Engineer: The target is an EthD family reductase from Neobacillus, or possibly one domain of it: MAKVHAIISTPSNQEEFDKYYFGVHIPMGEKLPHLKKLSIQKVVGTNYTMENLYIVTELEYENIELLQESLASDIGCKVRGDVQNLSEFLPKPPVIVITD

The starting design is an 80-residue minibinder: MKKLTKEKKEILEAVLKKAGIDPSEAEFTLKMSVGRAFRRFAIQAHKSPKLAKLFRENADKWVGDLELFFKDLLKWLEEN

The two are predicted to dock like this:
């Protein structure tokens, strides 16, 4: 089981970010090929970091090969490219962590 | 980076108005980039179930092709 974790810093305007994220970005992400599950988890606490964190979005795949194929797809390129739009609401770009 | 033209600004405002949304709340200006206008419009579109559905169906095409976004909005205006 392989996962993409998108770690979102607290937006300057959470209401506007939520409208864009859930209205534009997430629906696009739901179309990713090979995606088994998309989940969104609100951050309720952190330790040992200076970062103010808002949400973690988790993309689950059966294996790392399918994850890599998904991210390289046409939709994957669009989702990754839309980070430019997300970053306009954020103090820093999302941190992307890939696990296997 | 392309700036918002008068024609494109008028399209955005007309679509919002037809969807029952006050266009002034989006604060479109001709000094604004087309990308920023897209984001402002997307935020306002949340207020209309019809526009929200349109975004869910088309955002993947529009994020990389804002000329298509405006063409599709013109078509939406003609159909609604």
């Amino acid at each position: 089981m392989a996962k993409v974790h998108a770690i979102i810093s607290t937006p300057s305007n959470q209401e506007e970010f939520d409208k864009y994220y859930f209205g534009v970005h997430i629906p696009m992400g739901e179309k990713l090929p090979h995606l088994k599950k998309l989940s969104i988890q609100k951050v309720v606490g952190t330790n040992y970091t200076m970062e103010n964190l808002y949400i973690v979005t988790e993309l689950e795949y059966e294996n790392i090969e399918l994850l890599q194929e998904s991210l390289a797809s046409d939709i994957g390129c669009k989702v990754r490219g839309d980070v430019q739009n997300l970053s306009e609401f954020l103090p820093k770009p999302p941190v992307i962590v890939i696990t296997d | 980076m392309k700036k918002l033209t008068k024609e494109k600004k008028e399209i955005l405002e007309a679509v919002l108005k037809k969807a029952g949304i006050d266009p002034s709340e989006a604060e479109f200006t001709l000094k604004m980039s087309v990308g920023r206008a897209f984001r402002r419009f997307a935020i306002q579109a949340h207020k209309s179930p019809k526009l929200a559905k349109l975004f869910r169906e088309n955002a993947d095409k529009w994020v990389g092709d804002l000329e298509l976004f405006f063409k599709d909005l013109l078509k939406w205006l003609e159909e609604n």

How does it sit?

Analyst: All structures and binding effects here are computed predictions, not measurements. The binder lays helices 2 and 3 against a helical face of the target. On helix 2, F38, R39 and A42 surround target Y20, and R39 also reaches target N85, E88 and F89. Binder I43 meets target E16, K19 and F89, while H46 rests on K19.

On helix 3, F55 and A59 cover target V24, R56 lies against target P27, and both R56 and E57 make backbone hydrogen bonds with target K31. Binder D60 touches target M28, forms a salt bridge with K31 and has a backbone hydrogen bond with K78. In the following loop, V63 meets target M28 and D82. This design is our first reference.

Engineer: How does predicted affinity change with I43H and H46W?

Analyst: It falls sharply. The variant has no reliable placement, so any explanation is inference. Histidine puts a polar ring where isoleucine met target F89, and tryptophan may be too bulky beside target K19.

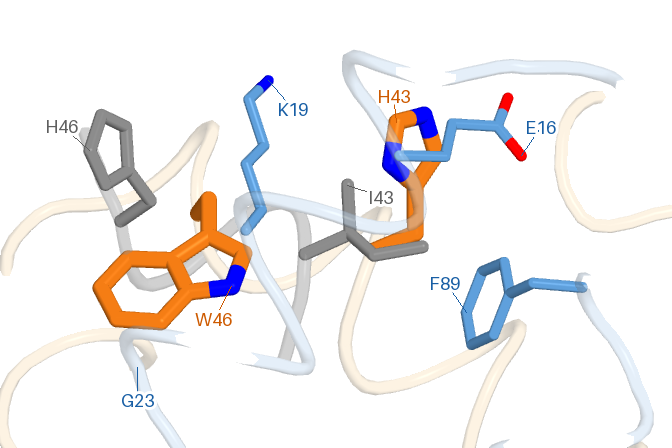
I43H and H46W near target E16, K19 and F89, with old side chains gray, new ones orange and target residues blue. Only one of the repeated predictions is pictured each time, with dashes for its possible hydrogen bonds; the text follows the consensus of the predictions, so the two can differ.

Engineer: Do F55D and D60R help or hurt?

Analyst: They hurt predicted binding badly, leaving the docking uncertain. Aspartate replaces a hydrophobic ring on target V24 with a charge, and arginine turns the salt bridge with target K31 into a likely repulsion.

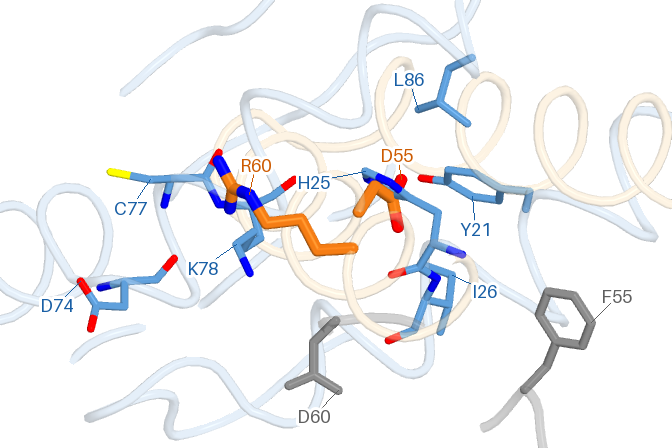
D60R and F55D overlaid on the earlier pose, near target H25, D74 and K78.

Engineer: What do R39K and R40Y do to binding?

Analyst: They erode it severely in the prediction, and no clear arrangement emerges. Binder R40 has no steady contact here, which puts more suspicion on R39K. Lysine keeps the charge but lacks the flat guanidinium group that can lie against target Y20 while hydrogen bonding to N85.

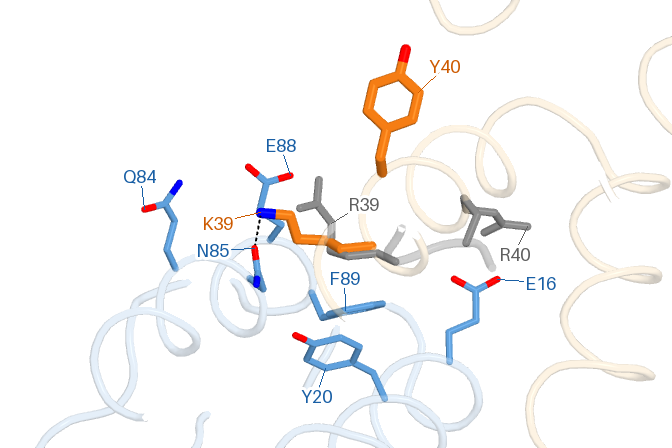
R39K and R40Y near target E16, Y20, N85 and E88.

Engineer: Would E27D, R39I, I43L and D60Y strengthen the grip?

Analyst: No, the predicted grip is far weaker, and the placement is unreliable. Isoleucine cannot keep the R39 hydrogen bond to target N85, leucine reshapes the contact with F89, and tyrosine gives up the K31 salt bridge. Binder E27 lies outside the interface. The blame cannot be divided.

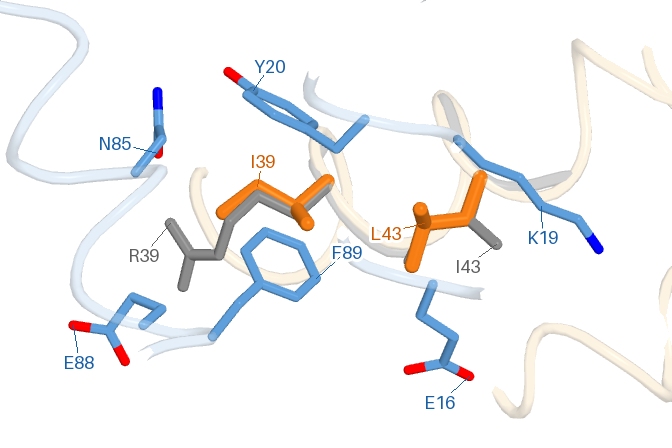
R39I and I43L overlaid on the earlier pose, near target K19, Y20, N85 and F89.

Engineer: Does the binder bind better with G35N and D60Y?

Analyst: Yes, it is predicted to bind better, and this variant becomes the reference. Y60 gives up the salt bridge but lies against target M28, K31 and now I75, keeping the backbone bond to K78. An aromatic ring plausibly suits those hydrophobic side chains and the lysine's carbon stem. Binder N35 just grazes target N85.

Elsewhere, binder F38 gains target V24 and K61 gains a backbone bond with K78, while R56 and E57 lose theirs with K31. Neither change is isolated, but D60Y alone evidently does not doom a design.

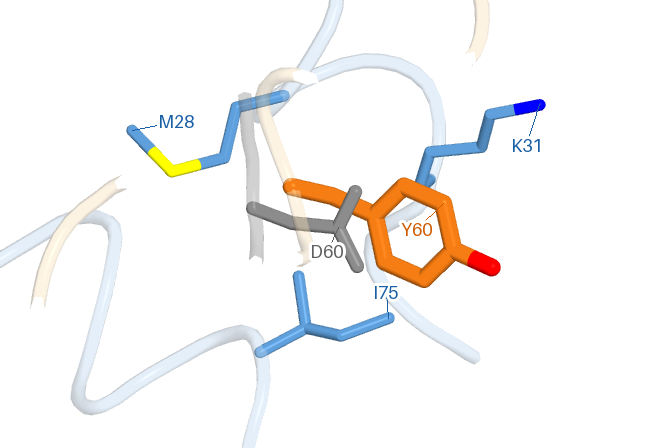
D60Y beside target M28, K31 and I75.

Engineer: What do A42R, F55T, R56Y and V63A do to the interaction?

Analyst: They loosen it greatly in the model, which finds no convincing fit. Arginine may crowd target Y20, threonine and alanine offer less hydrophobic surface to V24 and M28, and tyrosine alters the contact with P27.

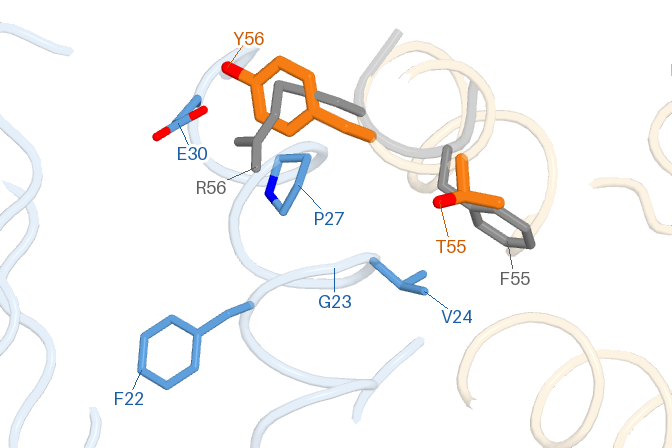
R56Y and F55T overlaid on the earlier pose, near target G23, V24 and P27.

Engineer: Where does predicted affinity go with R39K, R56L, Y60W and V63L?

Analyst: Far down, with no dependable docking. All the replaced residues touch the target. R39K again disturbs the contacts around target N85, which in this reference include a salt bridge with E88, and the larger residues at 60 and 63 may compete for room at M28.

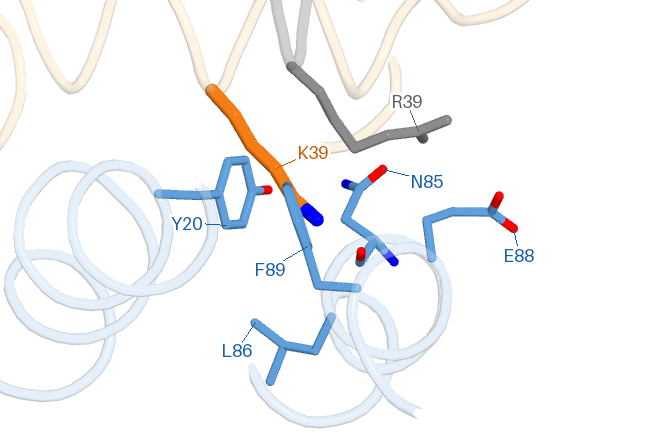
R39K overlaid on the earlier pose, near target Y20, N85, E88 and F89.

Engineer: Are V34E and A59G a help or a hindrance?

Analyst: They hurt predicted binding. Position 34 has no steady contact either way, but glycine loses alanine's contact with target V24 and may also loosen helix 3. Binder Y60 slips off target I75, and a new backbone bond between V63 and target K78 apparently does not compensate.

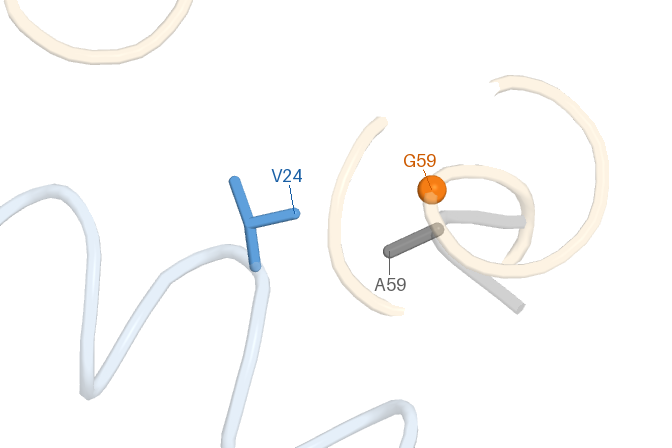
A59G beside target V24.

Engineer: How do R56E and V63L affect binding?

Analyst: Predicted binding erodes steeply, and the complex is poorly defined. Glutamate shortens the side chain lying on target P27 and reverses its charge. Leucine may fit between target M28 and D82 less well than the compact valine.

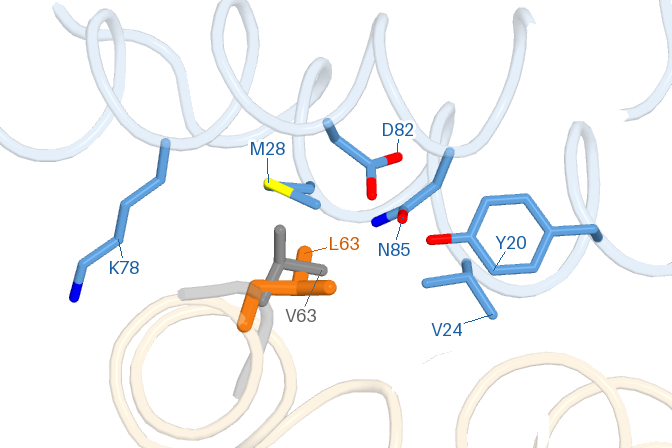
V63L near target M28, K78 and D82.

Engineer: Is the grip any stronger with A42G and A59R?

Analyst: No, it is expected to be much weaker, with no trustworthy placement. Glycine removes the methyl group touching target Y20, while arginine brings a long, charged chain to V24. Together with A59G, this suggests position 59 suits something small and nonpolar.

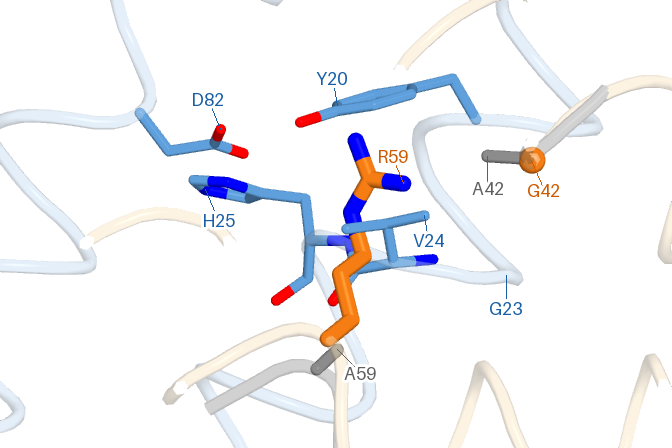
A59R and A42G overlaid on the earlier pose, near target Y20 and V24.

Engineer: Is binding better with L12A, H46Q, E67D and L74E?

Analyst: Yes, predicted binding improves, and this becomes the reference, retaining G35N and D60Y. Only position 46 touches the target: glutamine stays against K19, though histidine's hydrogen bond to that residue's backbone is gone. Binder R40 gains a salt bridge with target E16, and V63 a backbone bond with K78. These may explain the gain, but no single change can be credited.

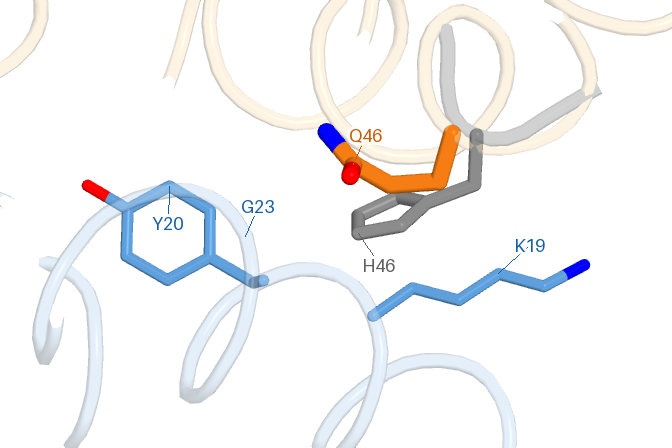
H46Q near target K19, Y20 and G23.

Engineer: What happens to the interaction with R56V and V63D?

Analyst: It is predicted to loosen drastically, and the binder finds no settled position. The short valine may not reach target P27. Aspartate removes a hydrophobic partner for target M28 and brings a negative charge close to D82.

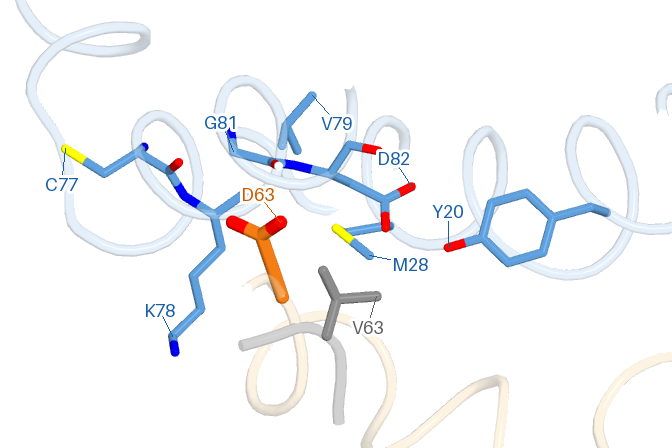
V63D near target M28, K78 and D82.

Engineer: How does predicted affinity respond to E57D and D65N?

Analyst: It falls. Position 57 only brushes target K31 before and after, while position 65 loses a faint contact with K78. Losing a negative charge near that lysine could matter, but such marginal contacts do not really explain the result.

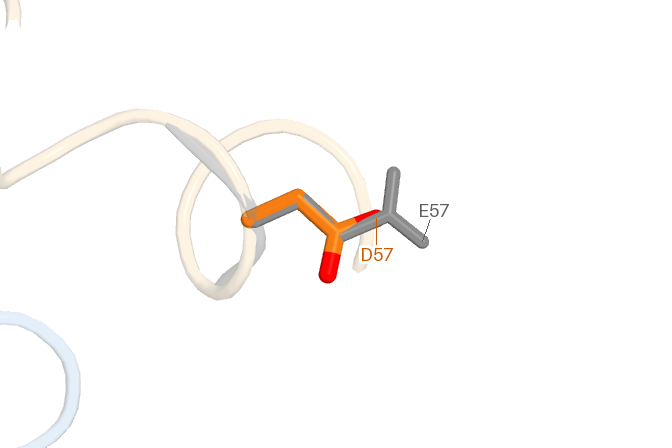
E57D, with no target residue close enough to be drawn.

Engineer: Do R56T and W62E hurt or help?

Analyst: They hurt greatly in the prediction, leaving the placement in doubt. Threonine offers target P27 much less side chain. Binder W62 only skims target K78, so any cost there might come through the binder's own fold.

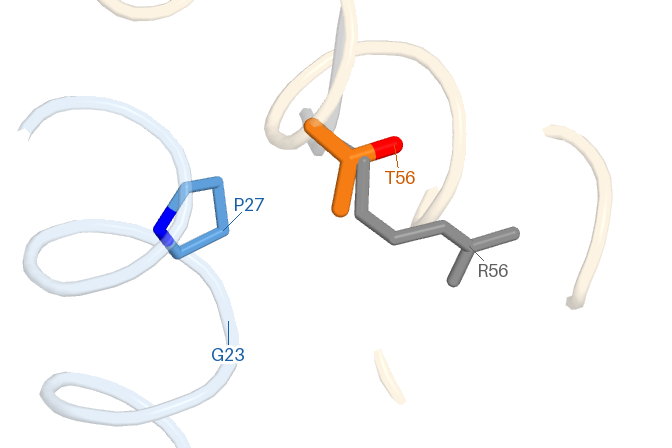
R56T overlaid on the earlier pose, near target G23 and P27.

Engineer: What is the effect of F55Q and V63I on binding?

Analyst: They erode predicted binding heavily, and no credible complex emerges. Glutamine replaces the ring on target V24 with a polar group, and every replacement of F55 so far has been more polar. Isoleucine adds just one carbon beside target M28, though even that may alter the fit.

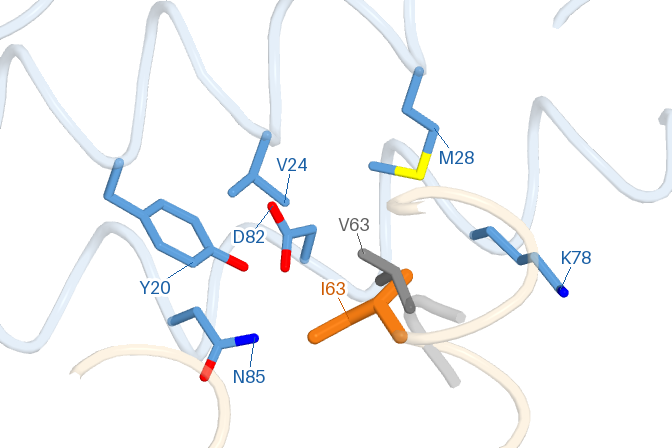
V63I overlaid on the earlier pose, near target M28, K78 and D82.

Engineer: Would R39Q, A59R, Y60K and V63I firm up the grip?

Analyst: No, the modelled grip weakens severely and the docking is unclear. Glutamine shortens position 39 and removes its charge near target E88. Arginine may crowd V24, lysine trades the ring on M28 and I75 for a positive charge beside K31, and V63I again adds bulk.

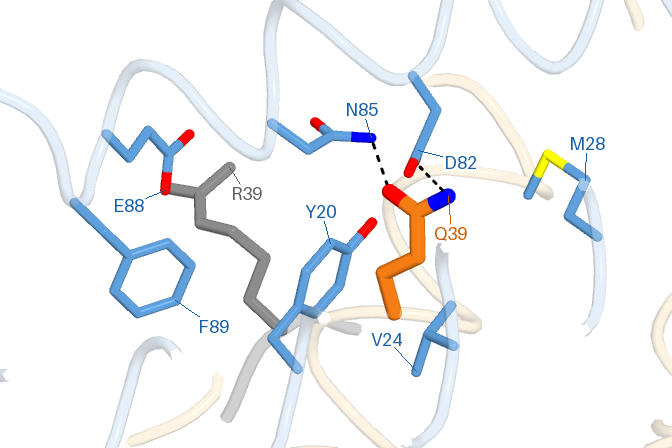
R39Q near target Y20, N85, E88 and F89.

Engineer: Does it bind better with F38K, R40A, R56Y and A59D?

Analyst: No, it is predicted to bind far worse, without a well-defined position. Positions 38 and 59 bring charges to the hydrophobic surface at target V24, which is probably costly. R40A removes the salt bridge partner of target E16, and R56Y changes what covers P27.

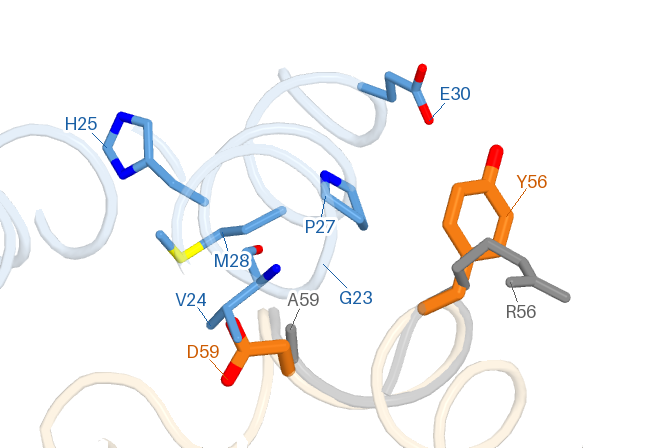
R56Y and A59D overlaid on the earlier pose, near target V24, P27 and M28.

Engineer: What do N35P, R39H, Q46L and K61R do to the interaction?

Analyst: The predicted interaction loosens markedly, and the arrangement is uncertain. In this reference, binder N35 and R39 both hydrogen bond to target N85. Proline cannot keep that bond and may distort helix 2, while histidine lacks arginine's reach. Q46L removes a polar group beside target K19, whereas K61R is conservative.

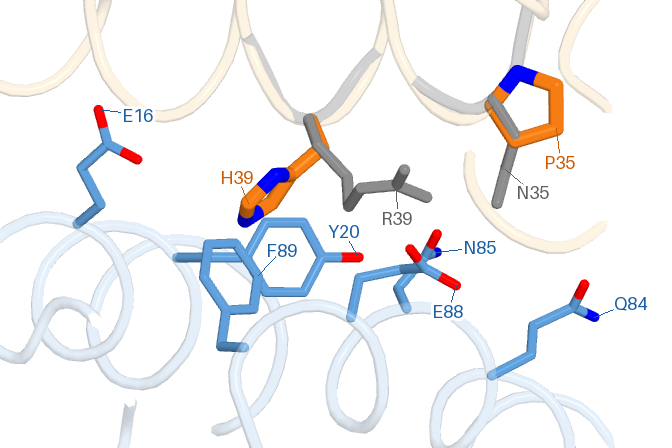
R39H and N35P overlaid on the earlier pose, near target Y20, N85 and E88.

Engineer: What happens to predicted affinity with F38W and R56W?

Analyst: It falls a long way, with no reliable fit. Tryptophan may be too large for the space F38 fills at target Y20 and V24, and it is a rigid substitute for the flexible arginine on P27.

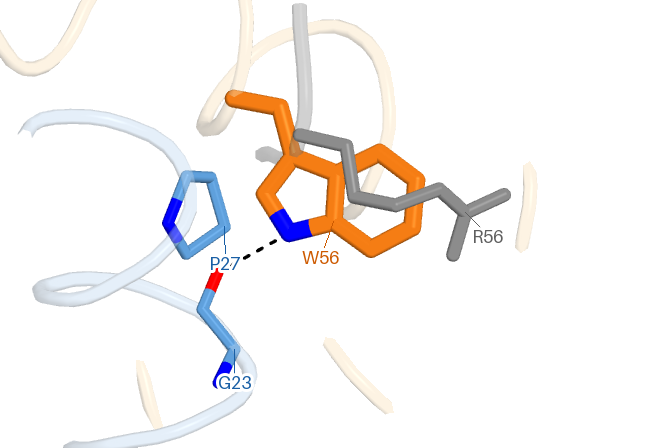
R56W near target G23 and P27.

Engineer: Which design comes out best overall?

Analyst: The reference carrying L12A, G35N, H46Q, D60Y, E67D and L74E. It is predicted to bind far better than the start, with a confidently modelled interface.

Its sequence is: MKKLTKEKKEIAEAVLKKAGIDPSEAEFTLKMSVNRAFRRFAIQAQKSPKLAKLFRENAYKWVGDLDLFFKDLEKWLEEN

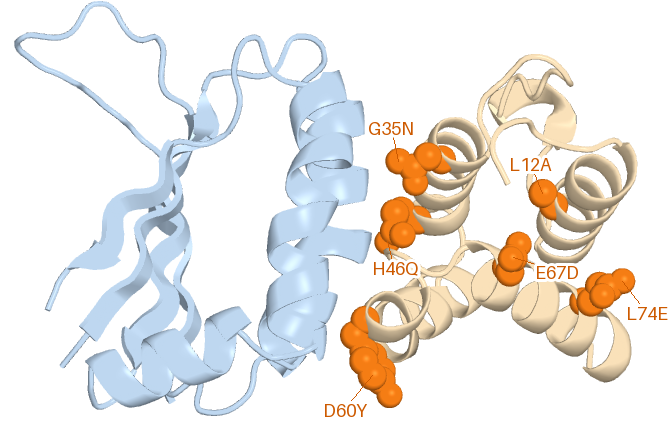
The whole final complex, with the target pale blue, the binder pale orange and side chains that differ from the start as orange spheres.

Engineer: So what does this target want from a binder?

Analyst: The predictions favor close hydrophobic cover for target Y20, V24 and M28: phenylalanine at binder 38 and 55, alanine at 42 and 59, and valine at 63. They also favor tyrosine at 60 against target M28, K31 and I75, isoleucine at 43 against F89, and the long arginine at 56 over P27.

Around that center they favor polar partners: R39 lying on target Y20 and bonding to N85, N35 also bonding to N85, R40 paired with E16, and Q46 beside K19. Backbone bonds from positions 60, 61 and 63 engage target K78.

They disfavor charges against target V24, glycine or bulky residues at the two alanines, and tryptophan at the contact positions where it appears. Every variant replacing R39, F55, R56 or V63 is predicted to bind far worse. Since changes always come in groups, these preferences are inferences, and the safest course is to keep those residues as they are.